# Recognition of an Acyl Carrier Protein by a Helical Minibinder: A Case Study in Substitutions

The target is the acyl carrier protein from the Microgenomates group, and the sequence shown may be one domain of it.

Target sequence: MDYFDQLRKLISEQFSIPEDSIEEDSLLDEDLSITDLDLEDLITQIQKKFDILIPAEEIPSFKKVSDIVAFLYNHAEGQQQS

Starting binder, a minibinder of 79 residues: ESEAIRELREFVREVRRVAEEAVKEPSPEAIKELKELIQDMRRFLRVLKEIYPDSPAVKELVEMAKDIWELKVEAKANQ

Backbone model:
Amino acid sequence: MDYFDQLRKLISEQFSIPEDSIEEDSLLDEDLSITDLDLEDLITQIQKKFDILIPAEEIPSFKKVSDIVAFLYNHAEGQQQS
Amino acid sequence: ESEAIRELREFVREVRRVAEEAVKEPSPEAIKELKELIQDMRRFLRVLKEIYPDSPAVKELVEMAKDIWELKVEAKANQ
Repeated sequence: MDYFDQLRKLISEQFSIPEDSIEEDSLLDEDLSITDLDLEDLITQIQKKFDILIPAEEIPSFKKVSDIVAFLYNHAEGQQQS
Repeated sequence: ESEAIRELREFVREVRRVAEEAVKEPSPEAIKELKELIQDMRRFLRVLKEIYPDSPAVKELVEMAKDIWELKVEAKANQ
């Protein structure tokens, strides 16, 4: 399962959003209503699920689901050998 | 069933009613109110999923929350 599929399932389960309504270009705030505390909670679950650290300064750059997917590819794959 | 589940069910039904009104008469204020209610509903539901992970009632509420989210999408599209 690729990172997008895993993230989509995580978001769906955490926020009770249908999986098929979550796209890579979905805006976290405008499309999914994920802001403030919800975003912090999502980041916590991502760190737990993928066993990574997401620096706080990276969080403002997460506007779309694809932004998080790109971060995962660059940091989870680059920090851990396959 | 626990009183918390009954209270959330009543709240979910209220949020659905607000969502249906927003689909019928969309406005920026209605959609903002609905967004905030959905966020509150999601947080409450997440707590109950932690406490009652296998509850059929909680699983039903999750499905209702997904239906409400789709109504929000529809209301925003009608705006």

The structures and binding effects described here all come from computation; none was measured in a laboratory.

## 1. Trial 1: A65K

The first substitution was A65K, on helix 3 of the binder, made in the starting design, which served as the first parent sequence. The complex between the target and the A65K variant was predicted to bind far less tightly than the parent sequence. Ala65 of the binder had made only slight contact with Ser16 of the target. With lysine in its place, the model gave no interface reliable enough to read, so the new contacts are unknown. One plausible inference is that a long side chain was too bulky for a place that had held a small one. The parent sequence was kept unchanged.

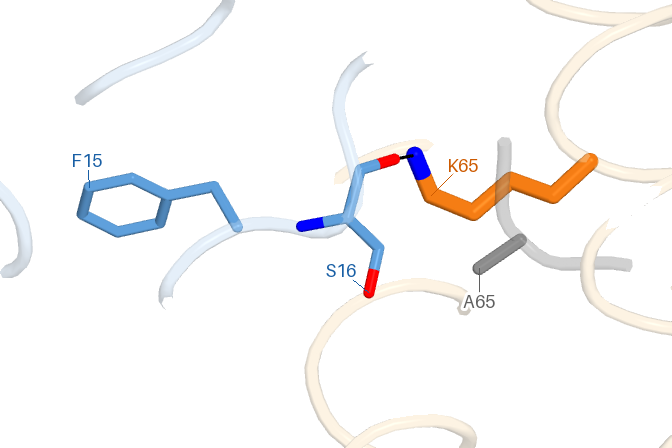
A65K in close-up, with the old side chain gray, the new one orange, and the target's Phe15 and Ser16 in blue. In every panel, a dashed line is a polar contact in that particular model; a bond that most other predictions lack is treated as absent in the text.

## 2. Trial 2: R42E

The second trial tested R42E, on helix 2 of the binder. The complex formed by the target and the binder bearing R42E was likely looser than with the parent sequence. Arg42 had hydrogen-bonded to the backbone of the target's Phe15, Leu32 and Ser33, and had also lain against the side chains of Phe15 and Ile17. Glu42 kept only the contact with Phe15. Elsewhere, the binder's Lys49 gained a hydrogen bond to Ser16, which evidently did not make up the difference. The loss of the backbone hydrogen bonds probably accounts for much of the predicted weakening. Arg42 was retained.

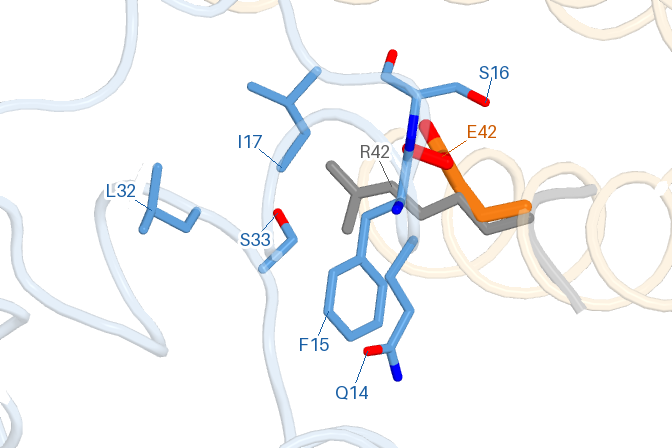
R42E in close-up, beside the target's Gln14, Phe15, Ser16, Ile17, Leu32 and Ser33.

## 3. Trial 3: K76R

The third trial tested K76R, on helix 3 of the binder. With K76R in place, affinity for the target was expected to stay put. Lys76 had hydrogen-bonded to the backbone of the target's Glu30. Arg76 kept that bond and added a salt bridge with Asp31. Both side chains are positively charged, so the exchange was a conservative one, and the extra salt bridge brought no clear predicted gain. The example is a useful caution: one more contact in a model need not mean tighter predicted binding. The parent sequence was not replaced, and Lys76 remained.

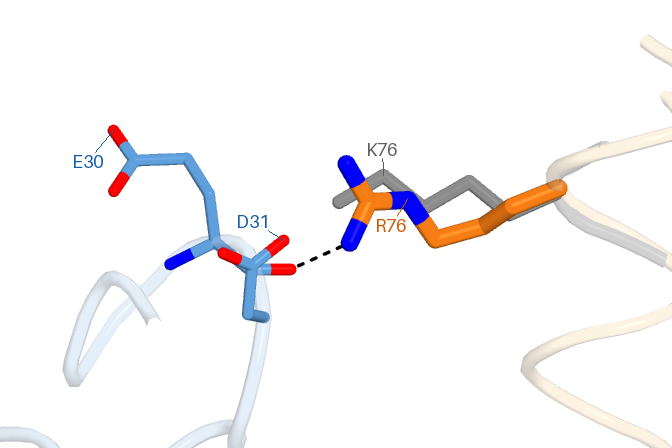
K76R in close-up, beside the target's Glu30 and Asp31.

## 4. Trial 4: A65R

The fourth trial returned to position 65 of the binder with A65R. The complex between the target and the A65R variant was predicted to bind far less tightly than the parent sequence. The starting point was the same as for A65K: a small alanine making marginal contact with the target's Ser16. Again the model offered no dependable arrangement of the new side chain, so no contacts can be cited. Arginine, like lysine, is long and positively charged, and the two results agree with the inference that position 65 has little room for a large side chain. Ala65 was retained.

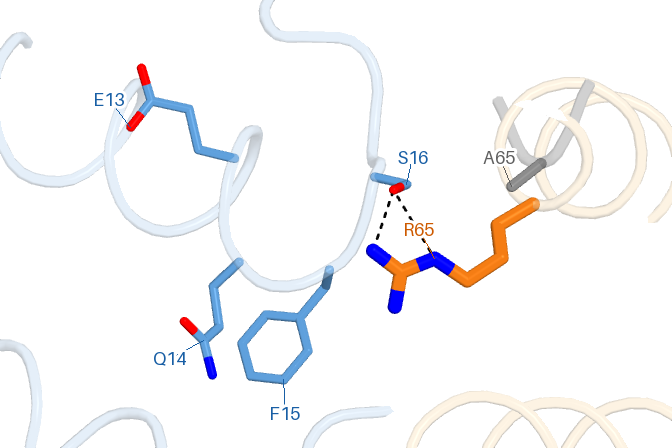
A65R in close-up, beside the target's Glu13, Gln14, Phe15 and Ser16.

## 5. Trial 5: R42F and W69M

The fifth trial combined two substitutions in the binder, R42F on helix 2 and W69M on helix 3. The complex formed by the target and the binder bearing both was likely much looser than with the parent sequence. Arg42 had supplied the backbone hydrogen bonds to Phe15, Leu32 and Ser33, while Trp69 had rested against the target's Ile17, Pro18 and Ser21. No trustworthy interface was modelled for the double variant. Phenylalanine has no side-chain group able to replace arginine's hydrogen bonds, which may have contributed, but this trial cannot divide the loss between the two positions. Neither substitution was carried forward.

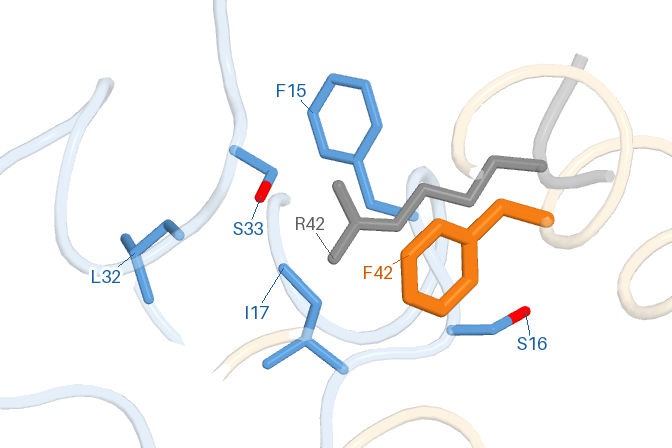
R42F in close-up, beside the target's Phe15, Ser16, Ile17, Leu32 and Ser33.

## 6. Trial 6: R42K and W69H

The sixth trial altered the same two binder positions, this time with R42K and W69H. With both in place, affinity for the target was expected to fall sharply. The contacts at stake were again Arg42's hydrogen bonds to the target's backbone and Trp69's contacts with Ile17, Pro18 and Ser21. The model did not settle on a credible interface, so what Lys42 and His69 did there cannot be described. R42K preserves the positive charge, so loss of charge at position 42 cannot be the explanation. The contacts do not show which substitution was responsible. Arg42 and Trp69 both stayed.

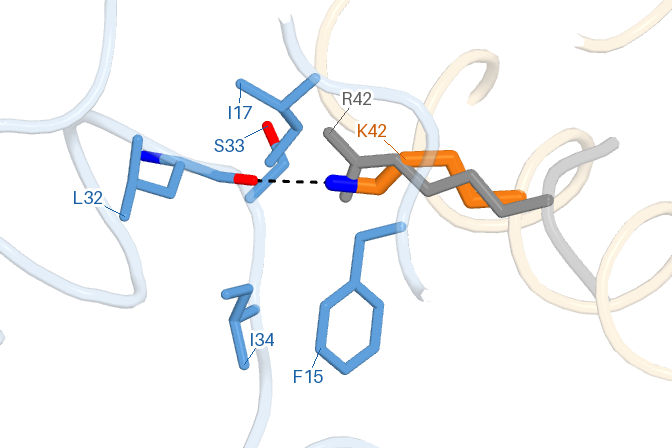
R42K in close-up, beside the target's Phe15, Ile17, Leu32, Ser33 and Ile34.

## 7. Trial 7: L45T and W69I

The seventh trial paired L45T on helix 2 of the binder with W69I on helix 3. The complex between the target and this double variant was predicted to bind far less tightly than the parent sequence. Leu45 had made only a glancing contact with the target's Ser16, whereas Trp69 had touched Ile17, Pro18 and Ser21. The new interface could not be modelled with confidence. Isoleucine is smaller than tryptophan and lacks its aromatic ring, so lost contact at position 69 is one possible cause, but L45T may have mattered as well. Both original residues were kept.

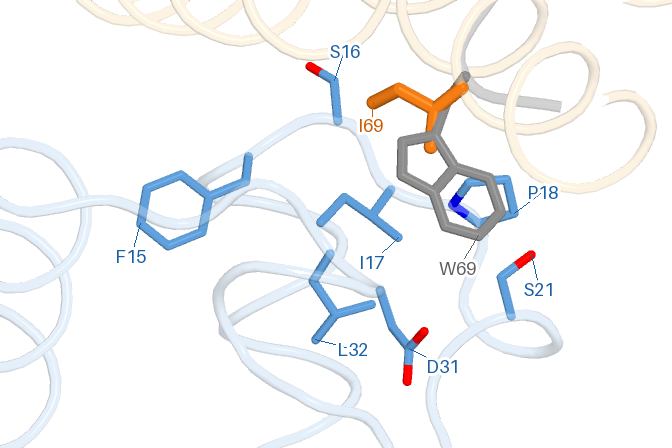
W69I in close-up, beside the target's Phe15, Ser16, Ile17, Pro18, Ser21, Asp31 and Leu32.

## 8. Trial 8: E70Y

The eighth trial tested E70Y, on helix 3 of the binder. The complex formed by the target and the binder bearing E70Y was likely tighter than with the parent sequence. Glu70 had been in contact with the target's Pro18. Tyr70 kept that contact, extended it to Asp20, and formed a hydrogen bond with Asp20. The substitution also removed a negative charge from a place close to an acidic target residue, which probably helped. E70Y was carried forward, and the design containing it became the new parent sequence.

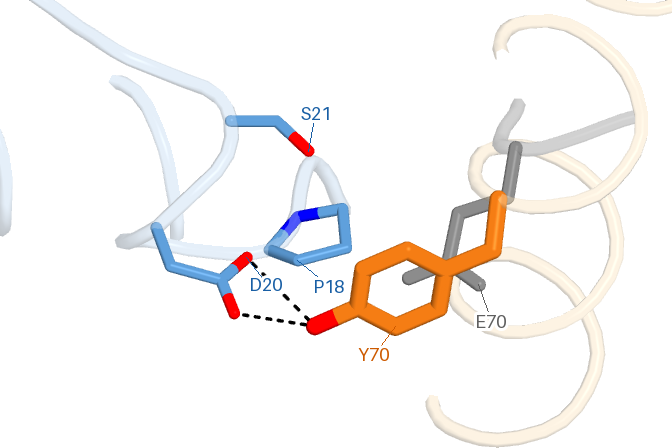
E70Y in close-up, beside the target's Pro18, Asp20 and Ser21.

## 9. Trial 9: K66M and K72Y

The ninth trial added two substitutions on helix 3 of the binder, K66M and K72Y. With both in place, affinity for the target was expected to increase. Lys66 had touched the target's Ser16 and Pro18; Met66 touched both and reached Ile17 as well. Lys72 had made slight contact with Asp31 and Ser33, while Tyr72 formed a hydrogen bond with Ser33. Methionine's nonpolar side chain suits the company of isoleucine and proline, a likely part of the explanation. Because the substitutions were made together, the predicted gain belongs to the pair. Both joined E70Y in the new parent sequence.

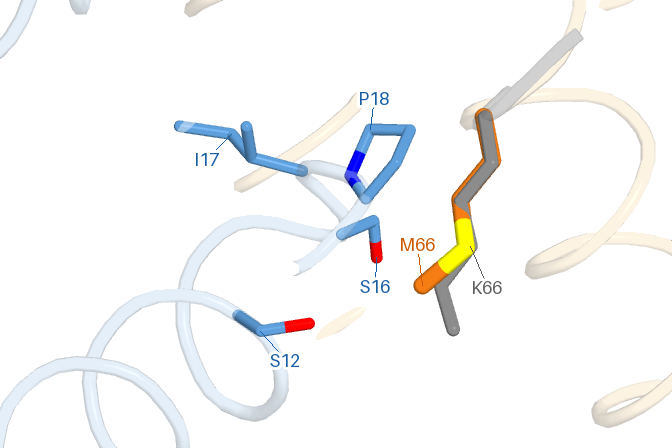
K66M in close-up, beside the target's Ser12, Ser16, Ile17 and Pro18.

## 10. Trial 10: R42E

The tenth trial tested R42E again, now in the parent sequence carrying E70Y, K66M and K72Y. The complex between the target and the R42E variant was predicted to bind less tightly than the parent sequence. Arg42 had touched Phe15 and hydrogen-bonded to the backbone of Leu32 and Ser33. Glu42 still met Phe15, and it gained contact and a hydrogen bond with Ser16, but both backbone bonds were gone. The binder's Arg46 gained contact with Phe15 and a salt bridge with Asp38, and Lys49 gained a hydrogen bond to Ser16, while Trp69 lost its contact with Ser33. The new interactions apparently did not compensate for the lost backbone bonds. Arg42 stayed.

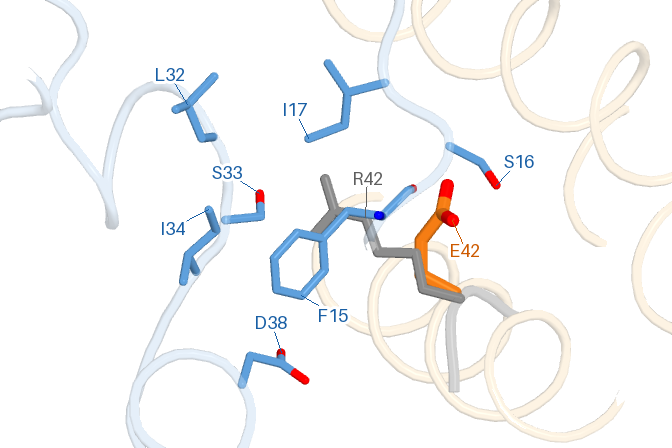
R42E in close-up in the later parent sequence, beside the target's Phe15, Ser16, Ile17, Leu32, Ser33, Ile34 and Asp38.

## 11. Trial 11: R46H

The eleventh trial tested R46H, on helix 2 of the binder. The complex formed by the target and the binder bearing R46H was likely no different in strength from that of the parent sequence. Arg46 had lain against the target's Gln14 and formed a salt bridge with Asp41. His46 lost the salt bridge and kept only a trace of contact with Gln14, while the binder's Lys49 gained a hydrogen bond to Ser16. The salt bridge therefore seems to have contributed little to the predicted affinity, perhaps with some compensation from Lys49. Arg46 was kept.

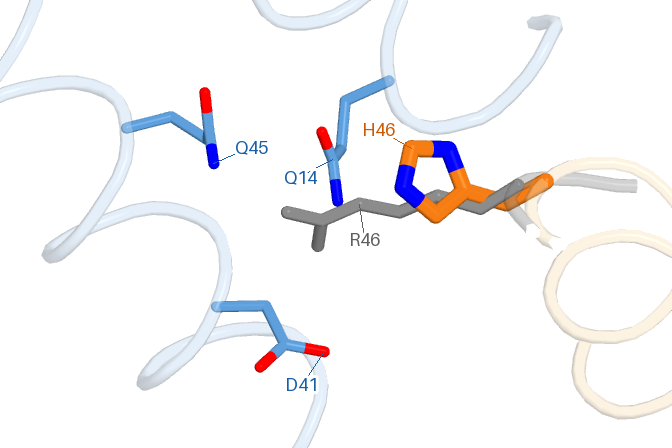
R46H in close-up, beside the target's Gln14, Asp41 and Gln45.

## 12. Trial 12: R42I and L45F

The twelfth trial combined R42I and L45F, both on helix 2 of the binder. With both in place, affinity for the target was expected to fall sharply. Ile42 preserved the contact with the target's Phe15 but lost Arg42's hydrogen bonds to the backbone of Leu32 and Ser33. At position 45, phenylalanine made the same marginal contact with Ser16 as leucine had. Isoleucine's side chain cannot form hydrogen bonds, a probable contributor to the loss, though L45F was never tried alone and its share is unknown. Neither substitution was adopted.

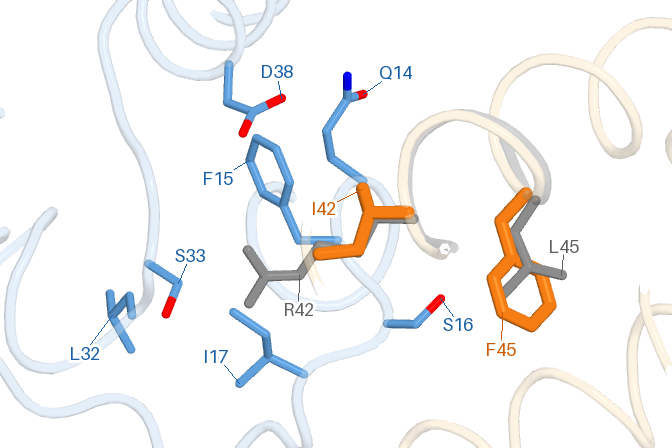
R42I and L45F in close-up, beside the target's Gln14, Phe15, Ser16, Ile17, Leu32, Ser33 and Asp38.

## 13. Trial 13: R46Q and Y70V

The thirteenth trial paired R46Q on helix 2 of the binder with Y70V on helix 3. The complex between the target and this double variant was predicted to bind less tightly than the parent sequence. Gln46 kept contact with the target's Gln14 but lost the salt bridge with Asp41. Val70 lost the hydrogen bond to Asp20 and retained only a light touch on Pro18. Valine is smaller than tyrosine and has no hydroxyl group, which could explain the weaker contact at position 70. The pair was tested as a unit, however, so neither change can be blamed alone. Arg46 and Tyr70 were retained.

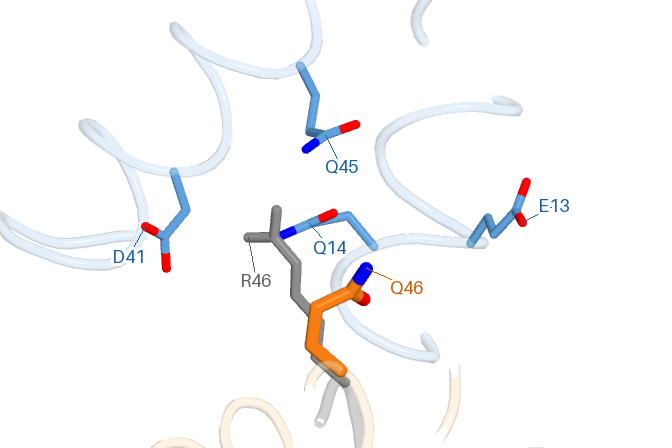
R46Q in close-up, beside the target's Glu13, Gln14, Asp41 and Gln45.

## 14. Trial 14: R46L

The fourteenth trial tested R46L, on helix 2 of the binder. The complex formed by the target and the binder bearing R46L was likely no different in strength from that of the parent sequence. Leu46 remained against the target's Gln14 but, being uncharged, could not maintain the salt bridge with Asp41. As with R46H, losing that salt bridge had no clear predicted cost. Together the two results suggest, without proving, that Y70V was the more harmful half of the preceding pair; R46Q alone was not examined. The parent sequence kept Arg46.

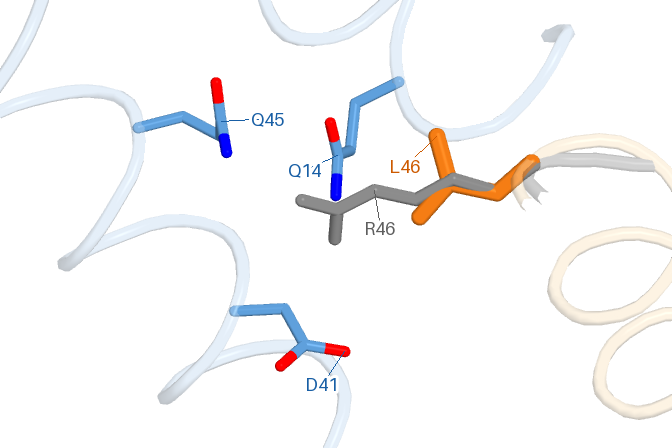
R46L in close-up, beside the target's Gln14, Asp41 and Gln45.

## 15. Trial 15: R42F

The fifteenth trial tested R42F by itself, on helix 2 of the binder. With R42F in place, affinity for the target was expected to fall sharply. Phe42 touched the target's Phe15, Ser16 and Ile17, a broader set of neighbours than Arg42 had in this parent sequence. It nevertheless lost the hydrogen bonds to the backbone of Leu32 and Ser33, and the binder's Met66 lost contact with Ile17. Added nonpolar contact evidently did not replace the polar links. The result also shows that R42F alone can be costly in the model, although its earlier pairing with W69M was made in a different parent. Arg42 stayed.

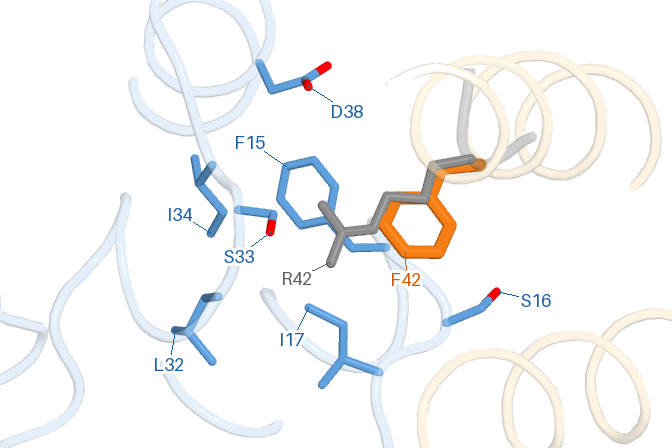
R42F in close-up, beside the target's Phe15, Ser16, Ile17, Leu32, Ser33, Ile34 and Asp38.

## 16. Trial 16: M66Y

The sixteenth trial tested M66Y, on helix 3 of the binder. The complex between the target and the M66Y variant was predicted to bind about as tightly as the parent sequence. Tyr66 touched the same three target residues as Met66: Ser16, Ile17 and Pro18. Nearby, the binder's Trp69 gained a hydrogen bond to Ser21 and lost contact with Ser33. The unchanged set of contacts at position 66 fits the unchanged prediction, and suggests that either a flexible nonpolar side chain or an aromatic one can serve there. Met66 was kept.

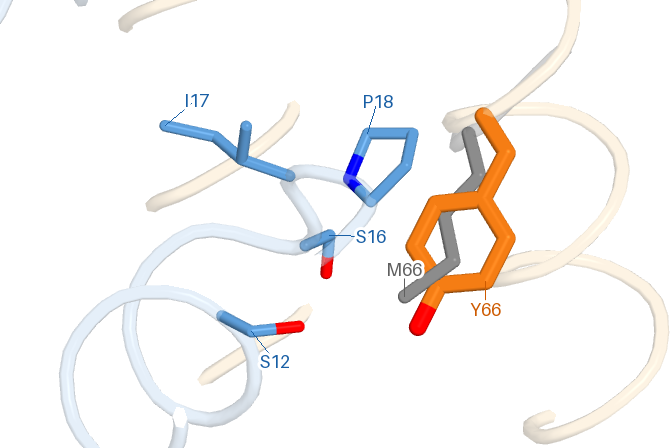
M66Y in close-up, beside the target's Ser12, Ser16, Ile17 and Pro18.

## 17. Trial 17: W69H

The seventeenth trial tested W69H by itself, on helix 3 of the binder. The complex formed by the target and the binder bearing W69H was likely tighter than with the parent sequence. Trp69 had touched the target's Ile17, Pro18, Asp31, Leu32 and Ser33; His69 touched only Ile17, Pro18 and Leu32. Meanwhile the binder's Tyr72 gained a hydrogen bond to the backbone of Glu30. That bond may have helped, but the contacts do not fully explain why a smaller footprint was favored. W69H had earlier accompanied R42K in a much weaker variant, which casts suspicion on R42K, though the parent then was different. W69H was carried forward, joining E70Y, K66M and K72Y.

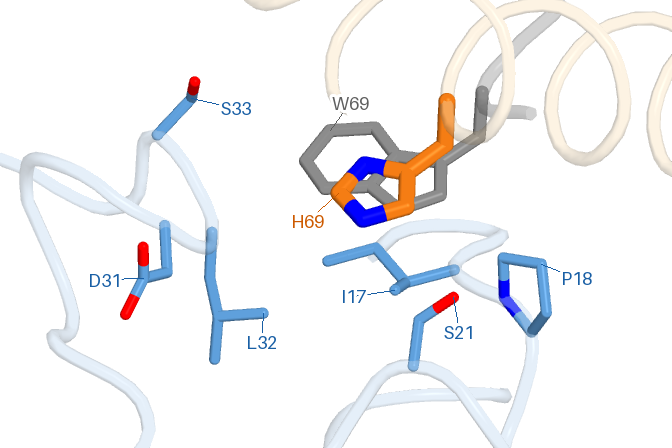
W69H in close-up, beside the target's Ile17, Pro18, Ser21, Asp31, Leu32 and Ser33.

## 18. Trial 18: R42N

The eighteenth trial tested R42N, on helix 2 of the binder. With R42N in place, affinity for the target was expected to decrease. Arg42 had hydrogen-bonded to the backbone of the target's Phe15 and Leu32 and had touched Phe15 and Ile17. Asn42 kept only the hydrogen bond to the backbone of Phe15. Lys49 of the binder gained a hydrogen bond to Ser16, but Tyr72 lost its own to Ser33. Asparagine is polar but much shorter than arginine, which probably limited how much of the original network it could maintain. Arg42 was retained.

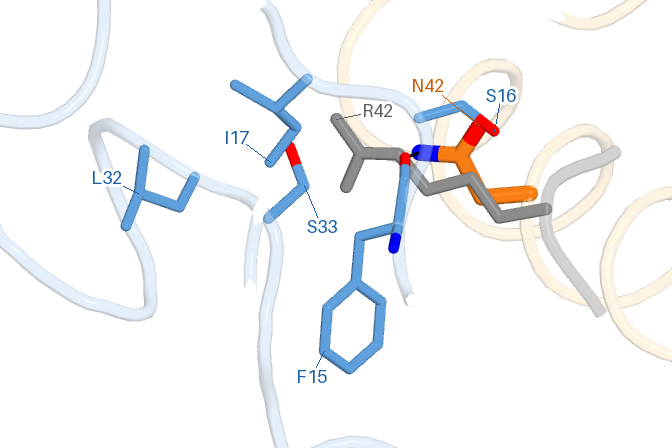
R42N in close-up, beside the target's Phe15, Ser16, Ile17, Leu32 and Ser33.

## 19. Trial 19: K35E

The nineteenth trial tested K35E, on helix 2 of the binder. The complex between the target and the K35E variant was predicted to bind far less tightly than the parent sequence. Lys35 had formed a salt bridge with the target's Asp29 and rested against Ser33. Glu35 lost the salt bridge and kept only faint contact with Ser33. Reversing the charge put a negative side chain where a positive one had faced an aspartate, and repulsion is a likely reason for the loss. Lys35 was retained.

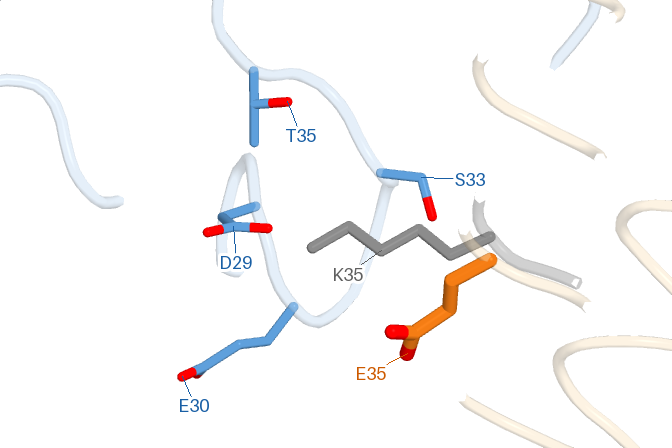
K35E in close-up, beside the target's Asp29, Glu30, Ser33 and Thr35.

## The best design

The best design overall was the parent sequence established by W69H. It differs from the starting design by K66M, W69H, E70Y and K72Y, all on helix 3, and was predicted to bind far more tightly than that design.

Final binder: ESEAIRELREFVREVRRVAEEAVKEPSPEAIKELKELIQDMRRFLRVLKEIYPDSPAVKELVEMAMDIHYLYVEAKANQ

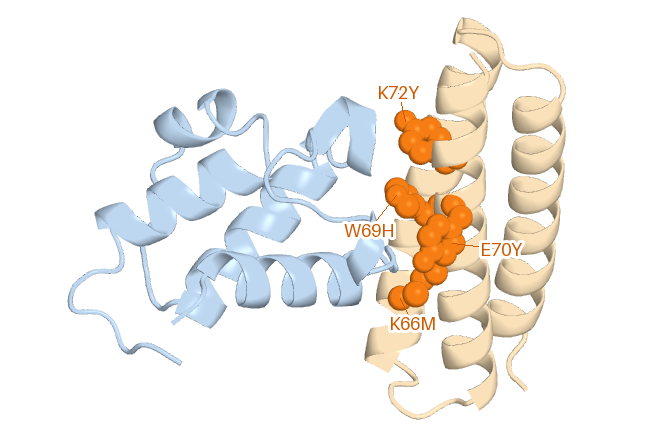
The whole final complex, with the target pale blue, the binder pale orange, and the side chains that differ from the starting design shown as orange spheres.

## What this target wants from a binder

The predictions favor a binder that presents two different faces to this target. Helix 2 supplies positive charge and hydrogen bonds. Arginine at position 42 is its clearest requirement: every substitution tried there, alone or in a pair, was predicted to weaken binding, and wherever the new contacts could be read, backbone hydrogen bonds had been lost. Lysine at 35 should stay positive to meet Asp29. Position 46 is more forgiving, since histidine and leucine were both tolerated. Gln39, Arg43 and Lys49 also make polar contacts in the final model, but they were never substituted, so their importance is untested.

Helix 3 works best in the models with side chains suited to Ser16, Ile17 and Pro18. Methionine or tyrosine serves at 66, and histidine was favored over tryptophan at 69. Tyrosine at 70 can touch Pro18 and hydrogen-bond to Asp20. Tyrosine at 72 is promising for its polar contacts, but it arrived together with K66M, so its separate value is uncertain. At 76, lysine and arginine appear interchangeable.

The predictions advise against long, charged side chains at 65, negative charge at 35 or 42, and nonpolar replacements for Arg42, even those that touch more of the target. Methionine and isoleucine at 69, valine at 70, and changes at 45 appeared only in losing pairs, so they call for caution rather than a verdict.